Researcher: The target is an archaeal KaiC-like domain-containing protein, possibly just one domain of it.

Target sequence: MSDAIREKVVAKLQEIGGGSAIAFELDVDKYFDVMSALLEEFALTKKLNCIYITASIPSTTLINAFGALGIDISRIQFVDCVSKSIFGNAPPLENVSYLDSPTMLENVILKVEYLLKKYQGKEAVIFIDSVSALAVYNDTGMLTEFFQILLNSLRSKGNYAIMIAIANQIKPDVREMLALVSDEVVNLS

Starting binder: MVKQVRENVERAWNALDEEMAELVIEIGGNFMYDPRYQRYSKALAYLMSAIDELKELEEALKQ

The predicted pose of the binder on its target:
């Protein structure tokens, strides 16, 4: 099961180079299988530093989940848009940058740019988890502008962007927006 | 004494978050809509509020 998903993810990533913006549309029950494959490919195979934007799962919960699954997170810096909104505050963690809410799209861009400077021009991958979650808090016009700005910035410096969409949680207009801003939308569902 | 209570509540928060992570692995990408996840999240929010109040109490008692 995970081998088939891993093979599809690996094959797609072998087709693309730095500066690529790829969206993966996936079923809810495949979420961790897909994330494991993506993170292992970038961490183990490409040895990229990762910036993980989470608008759905608190970063502490993701860290615990990835740890339980045996996923190496030592190369991940989290941009957490949700913990303060859900919990009111968040524990200070060295590898986590907290934003007050998932509506602060400009601050997400600024934080990503700040973190990328620390990598001194080395290629990185930016994970957006998830377009589905961001769409709960932001209208499609705001998301279109956000992705256009973010993805153009990443593309210009050769960084990868990986966008996650949950198939049964994404509305048609958001799906159309994703197809417009991405280089490709890969259907894993 | 208050500091130790706050630290115990922080440990409880961390333990509960670990259980929520196990739940999230079990139920996959639909976790946000699962009633159990919602209860874990709410309990974590209350514990965080208690931690914040205990930090304020610790500061007030130093004066």
């Amino acid at each position: 099961m995970s081998d088939a998903i891993r093979e599809k993810v690996v094959a797609k990533l072998q087709e693309i180079g730095g500066g690529s913006a790829i969206a993966f549309e996936l079923d809810v029950d495949k979420y961790f299988d897909v994330m494991s494959a993506l993170l292992e490919e970038f961490a183990l195979t490409k040895k990229l530093n990762c910036i993980y934007i989470t608008a759905s799962i608190p970063s502490t919960t993701l860290i615990n989940a990835f740890g339980a699954l045996g996923i190496d997170i030592s190369r991940i810096q989290f941009v957490d848009c949700v913990s303060k909104s859900i919990f009111g505050n968040a524990p200070p963690l060295e590898n986590v940058s907290y934003l007050d809410s998932p509506t602060m799209l400009e601050n997400v861009i600024l934080k990503v740019e700040y973190l990328l400077k620390k990598y001194q021009g080395k290629e990185a991958v930016i994970f957006i988890d998830s377009v589905s979650a961001l769409a709960v808090y932001n209208d499609t016009g705001m998301l279109t502008e956000f992705f256009q700005i973010l993805l153009n910035s990443l593309r210009s410096k050769g960084n990868y962007a990986i966008m996650i969409a949950i198939a049964n949680q994404i509305k048609p207009d958001v799906r159309e927006m994703l197809a417009l801003v991405s280089d490709e939308v890969v259907n894993l569902s | 004494m208050v500091k130790q209570v706050r630290e115990n509540v922080e440990r409880a928060w961390n333990a509960l978050d670990e259980e929520m992570a196990e739940l999230v692995i079990e139920i996959g990408g639909n976790f946000m809509y699962d009633p159990r996840y919602q209860r874990y999240s709410k309990a974590l929010a209350y514990l965080m509020s208690a931690i914040d109040e205990l930090k304020e109490l610790e500061e007030a008692l130093k004066q």

Modeller: Every structure and outcome here is a prediction, with no measured affinity behind it.

Researcher: The first candidate is D17->Y. In the binder's first helix, D17 hydrogen-bonds to the target's T60, T61 and N64, including the T61 backbone. Does the swap gain or lose affinity?

Modeller: It loses a great deal of predicted affinity, and the binder has no reliable placement. A bulky tyrosine probably cannot reproduce the short aspartate's hydrogen bonds. The parent sequence stays.

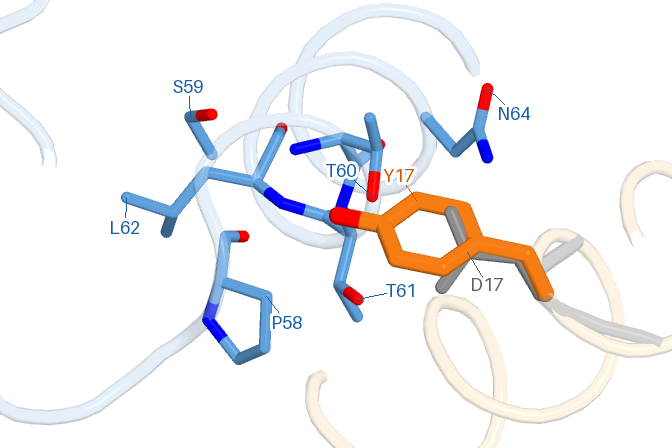
D17->Y laid onto the parent's pose near target T60, T61 and N64, with the old side chain gray, the new one orange and target residues blue. Dashes in these pictures mark polar contacts in a single prediction; the text follows the consensus of the predictions, so the two can differ.

Researcher: M48, in the binder's second helix, rests against target F87, N89 and A90. Is M48->Q a help, a hindrance or neither?

Modeller: A major hindrance in the prediction, leaving the binding position uncertain. Glutamine is similar in length, but its polar tip is likely a poorer partner for this largely nonpolar loop patch.

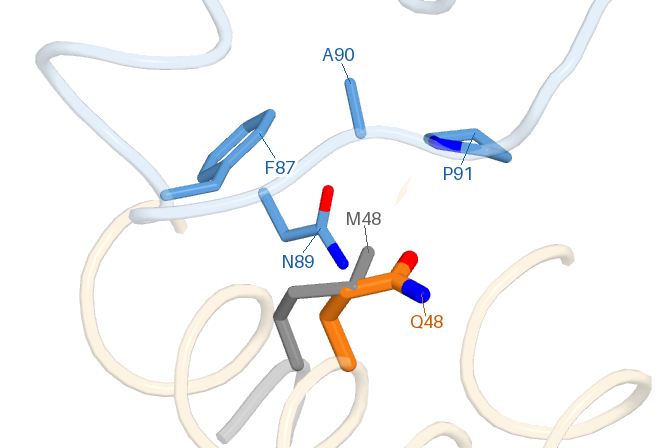
M48->Q beside target F87, N89, A90 and P91.

Researcher: Binder E18, in the first helix, only grazes target N64. Is E18->R a good or bad idea?

Modeller: Good idea; predicted affinity rises. R18 settles against N64, perhaps because its longer side chain reaches farther across that residue. This becomes the parent sequence.

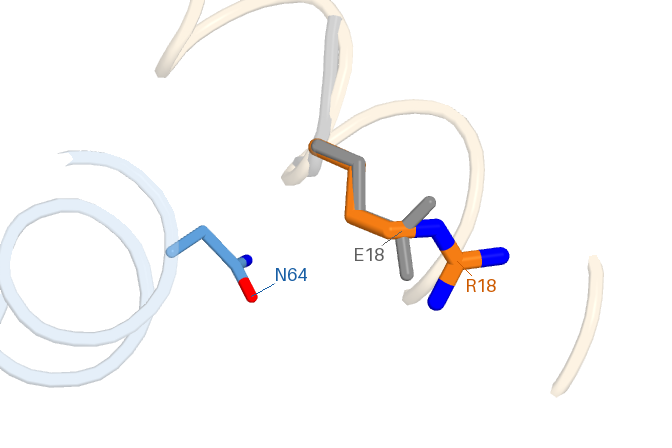
E18->R beside target N64.

Researcher: Next come E22->M and I27->V, at first-helix positions with no lasting target contact. Does the pair gain or lose affinity?

Modeller: It gains predicted affinity, so both swaps carry forward. M22 brushes target A68, while V27 still makes no regular contact. That does little to explain the gain, and neither swap can be credited alone.

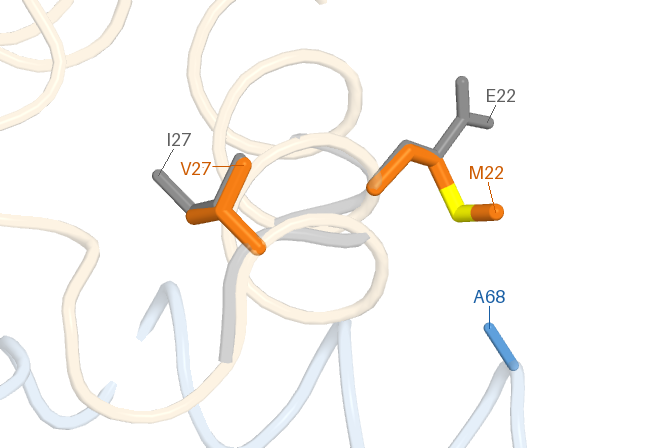
E22->M and I27->V, with target A68.

Researcher: F31, in the loop between the binder's helices, lies against target S56 and I57. What is your verdict on F31->L?

Modeller: Neither help nor hindrance; computed binding is about level, and the parent sequence stays. L31 keeps I57 but gives up S56. Binder M32 gains contact with target A133, V136 and Y137, while binder I25 loses F32, M48 loses F87, and G29 loses its backbone hydrogen bond to V28. These changes may roughly cancel.

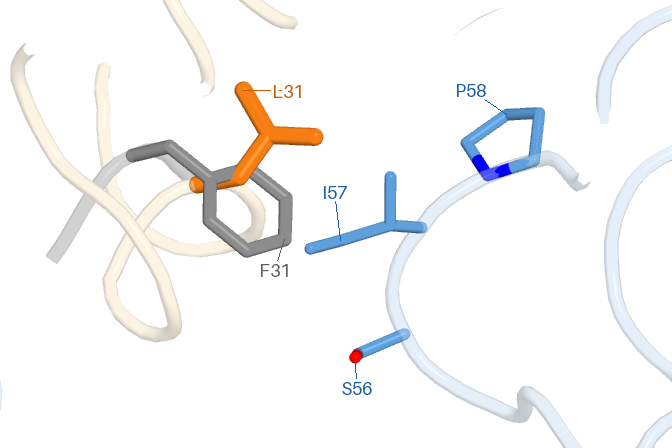
F31->L near target S56, I57 and P58.

Researcher: Binder D52, in the second helix, touches and hydrogen-bonds to target N89. Good or bad idea to make D52->M?

Modeller: Bad idea; predicted binding drops sharply. Methionine still touches N89, but the hydrogen bond is gone, which suggests that contact alone is not enough here.

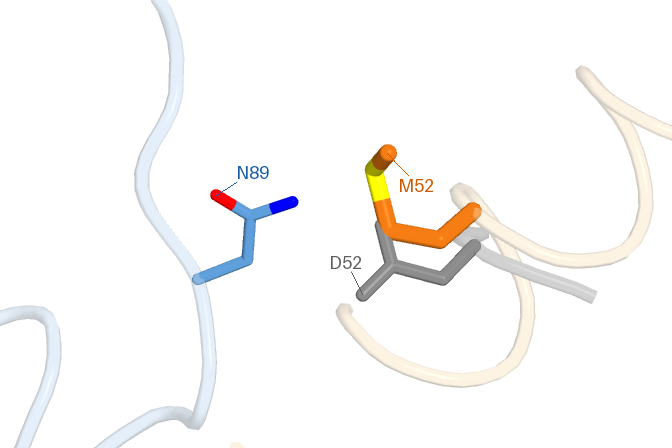
D52->M beside target N89.

Researcher: Take Y33->L with D52->K. The binder's loop residue Y33 skims target Q169, and D52 has its bond to N89. Gain or loss?

Modeller: A large predicted loss. L33 has no persistent contact, and K52 only grazes N89. Losing that hydrogen bond again is a plausible cause, though Y33->L may contribute.

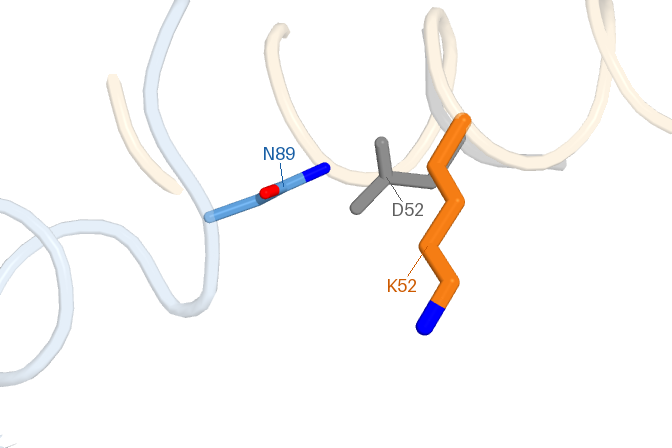
D52->K beside target N89.

Researcher: How do you judge R18->A with I25->M? R18 leans on target N64, and I25, in the binder's first helix, nestles against target F32, A65 and L69.

Modeller: A strong hindrance to modelled binding. A18 hardly reaches N64, while M25 keeps isoleucine's partners and adds A68. The cost could come from shortening residue 18, from replacing a branched side chain with a more flexible one, or from both.

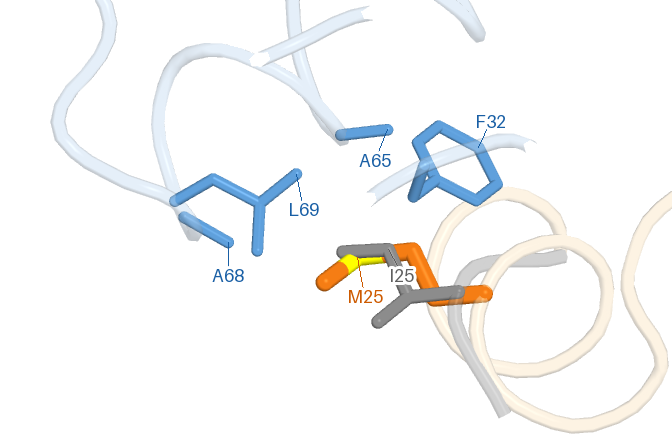
I25->M among target F32, A65, A68 and L69.

Researcher: And I25->W alone, at that same patch of F32, A65 and L69: good idea or bad?

Modeller: Bad; predicted affinity falls steeply, and no dependable pose emerges. Tryptophan is hydrophobic like the patch, but probably too large for the space isoleucine fills.

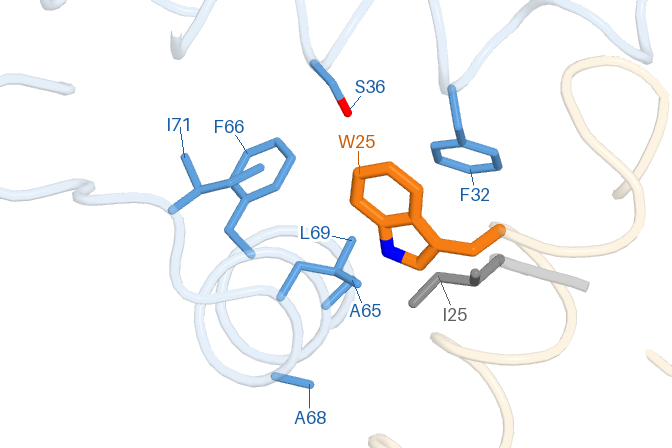
I25->W near target F32, A65, F66, A68 and L69.

Researcher: Now I25->D with A45->L. I25 sits on its nonpolar patch, and A45, in the binder's second helix, meets target F87. Does affinity go up or down?

Modeller: Far down in the prediction, with the binder's placement unresolved. Aspartate would put a charge against nonpolar side chains, and leucine may crowd F87. Either could be responsible.

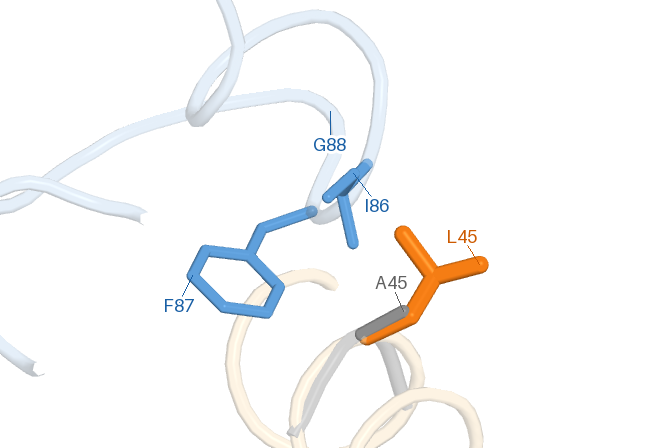
A45->L laid onto the parent's pose near target I86, F87 and G88.

Researcher: D17->S with I25->K changes the binder's contacts with T60, T61 and N64, and with F32, A65 and L69. Help or hindrance?

Modeller: A severe predicted hindrance, with no trustworthy pose. Serine may be too short to maintain aspartate's bonds, and lysine brings charge to the hydrophobic patch. Their effects cannot be separated.

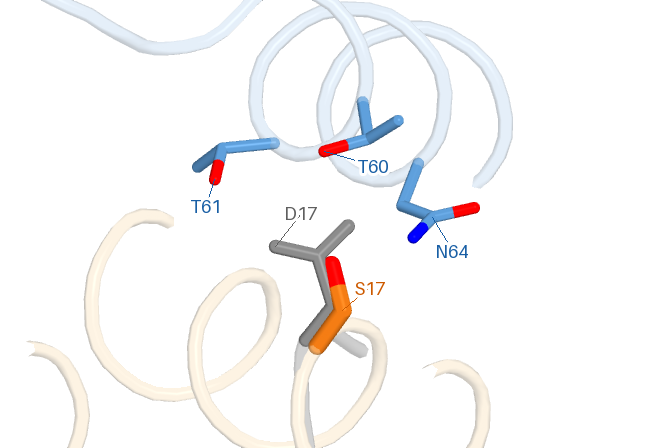
D17->S near target T60, T61 and N64.

Researcher: M48->Q returns, now in a parent sequence carrying R18, M22 and V27, where M48 still contacts target F87, N89 and A90. Good or bad idea here?

Modeller: Bad; predicted binding drops, though less drastically than before. Q48 stays against F87 and N89 but loses A90. Methionine's nonpolar end again seems the better match.

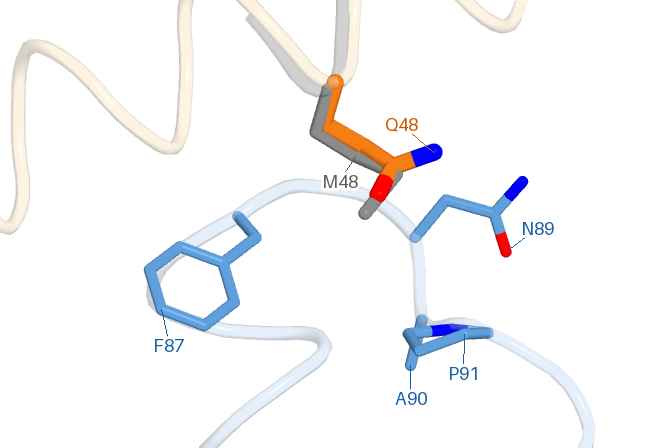
M48->Q near target F87, N89, A90 and P91.

Researcher: Suppose M48->Q comes with A21->T. Besides M48's loop contacts, that alters a first-helix alanine tucked against target T61, N64 and A65. Does it gain or lose?

Modeller: It loses heavily in the prediction, and the pose becomes uncertain. This is a larger drop than M48->Q alone gives in the same parent, so threonine probably adds a cost, perhaps by crowding the target's helix.

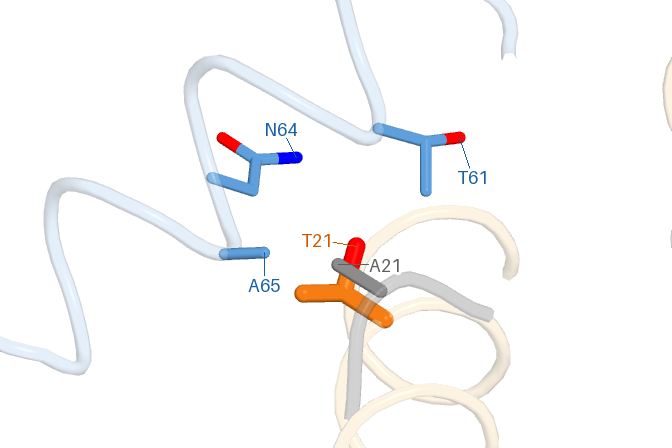
A21->T near target T61, N64 and A65.

Researcher: What about W13->Y with L44->V? The binder's first-helix W13 spans target T60, F87 and P91, and its second-helix L44 also touches F87.

Modeller: A large hindrance to computed binding, with no convincing placement. Both side chains shrink, which may leave F87 poorly covered, but their separate shares are unknown.

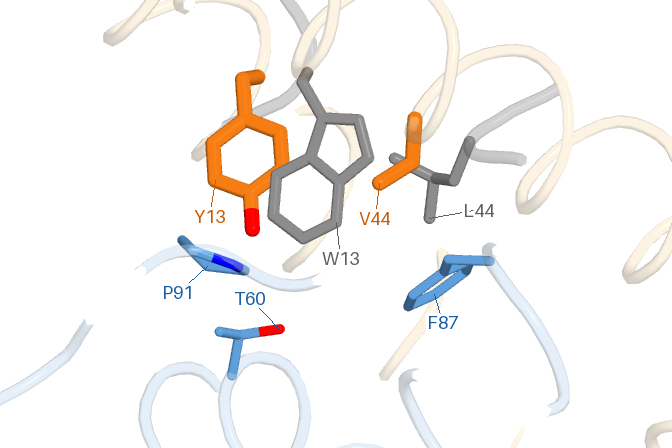
W13->Y and L44->V around target T60, F87 and P91.

Researcher: Back in the binder's loop, F31 contacts target S56 and I57. Is F31->H a good or bad idea?

Modeller: Good idea; predicted affinity rises, and this becomes the parent sequence. H31 keeps both contacts and hydrogen-bonds to the side chain and backbone of S56. Those bonds are the likely benefit, since neither phenylalanine nor leucine can form them with its side chain.

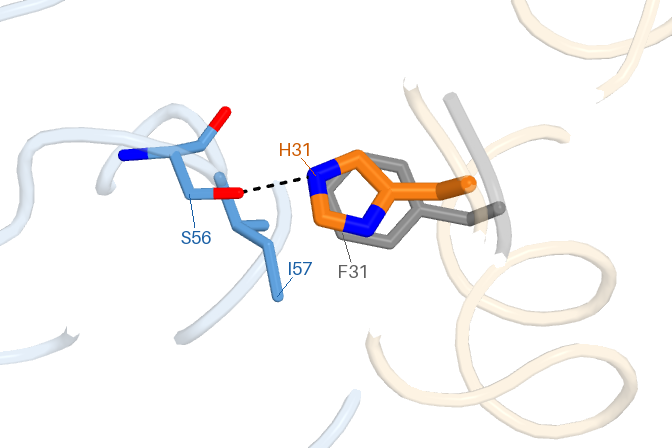
F31->H beside target S56 and I57.

Researcher: Consider V24->W with M48->H. Binder V24, in the first helix, touches target F32 and I57, while M48 lies on F87, N89 and A90. Does this candidate gain or lose affinity?

Modeller: It loses much of its predicted affinity. W24 adds target Y31, L62 and A65, and H48 hydrogen-bonds to N89 but loses A90. Elsewhere, binder M20 gains P58, M32 gains V136, and W13 loses P91. The added contacts do not explain the drop; tryptophan may strain the fit, or position 48 may again suffer from a polar side chain.

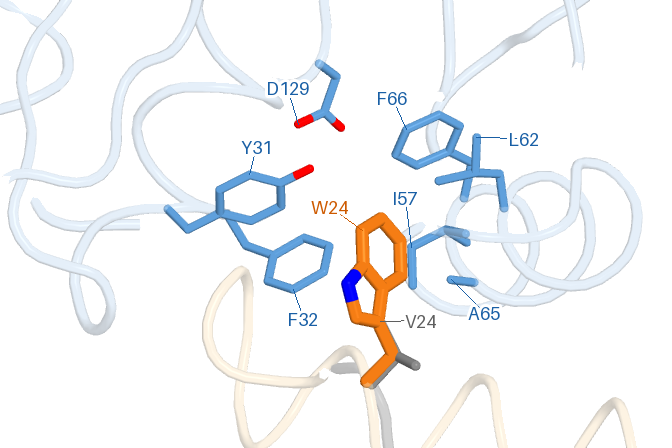
V24->W among target Y31, F32, I57, L62 and A65.

Researcher: Your verdict on D17->S with A21->Y? D17 bonds to target T60, T61 and N64, and A21 sits close to T61, N64 and A65.

Modeller: A major predicted hindrance, and the binder finds no reliable position. Serine likely weakens the hydrogen bonding, while tyrosine may not fit where alanine does. Neither is tested alone.

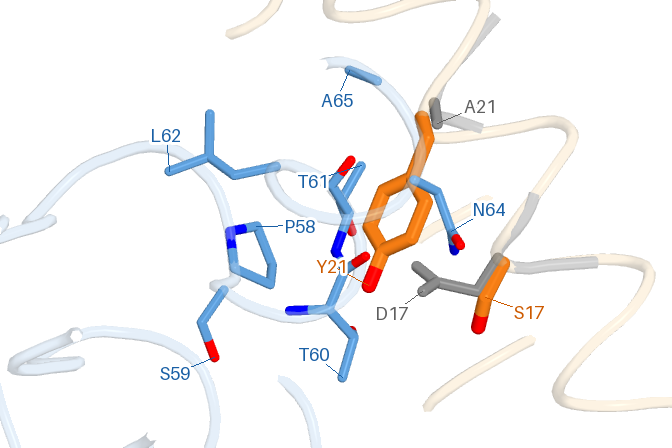
D17->S and A21->Y laid onto the parent's pose near target T60, T61, N64 and A65.

Researcher: Binder M20, in the first helix, rests on target T61. Is M20->Y a good or bad idea?

Modeller: Bad idea; predicted binding drops. Y20 keeps T61 and adds P58, so the contacts offer no clear explanation. The rigid ring may simply fit less well than flexible methionine.

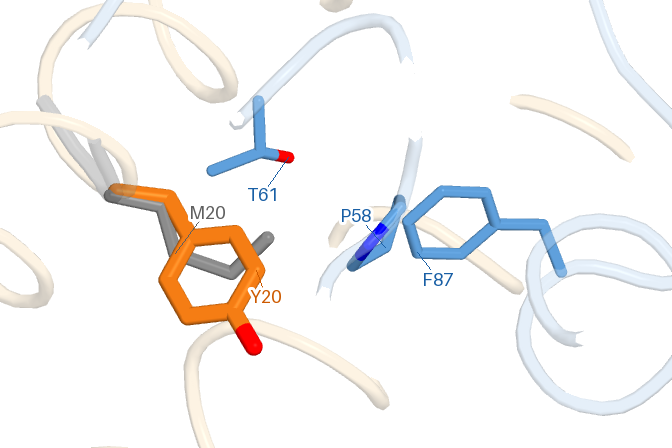
M20->Y near target P58, T61 and F87.

Researcher: Which design comes out best overall?

Modeller: The one carrying E18->R, E22->M, I27->V and F31->H. It is predicted to bind far better than the starting binder, with a confidently modelled interface.

Final binder: MVKQVRENVERAWNALDREMAMLVIEVGGNHMYDPRYQRYSKALAYLMSAIDELKELEEALKQ

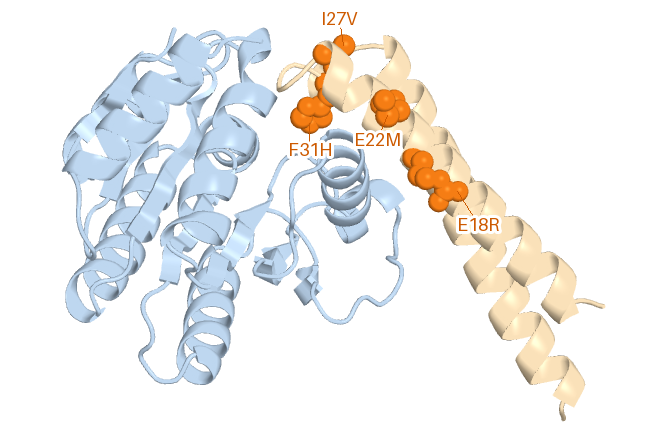
The final complex, with the target pale blue, the binder pale orange and side chains that differ from the start as orange spheres.

Researcher: So what does this target want from a binder?

Modeller: Along the binder's first helix, the predictions favor aspartate at 17 to hydrogen-bond with target T60, T61 and N64, and arginine at 18 to lie against N64. They favor flexible methionine at 20, small alanine at 21, and compact hydrophobic residues at 24 and 25 beside target F32. The evidence for 21 and 24 comes from paired swaps, as does that for M22 and V27.

In the binder's loop, they favor histidine at 31, a ring that touches target I57 and hydrogen-bonds to S56. Around target F87, they favor keeping the binder's W13, L44, A45 and M48, although only M48 is tested alone. At 52, they favor aspartate bonded to target N89.

They argue against large aromatic rings at 17, 20 and 25, and probably 21 and 24, against polar replacements at 48, and, less directly, against charge at 25. Candidates with extra contacts often fare worse, so a side chain's size and chemistry appear to matter more than how much of the target it touches.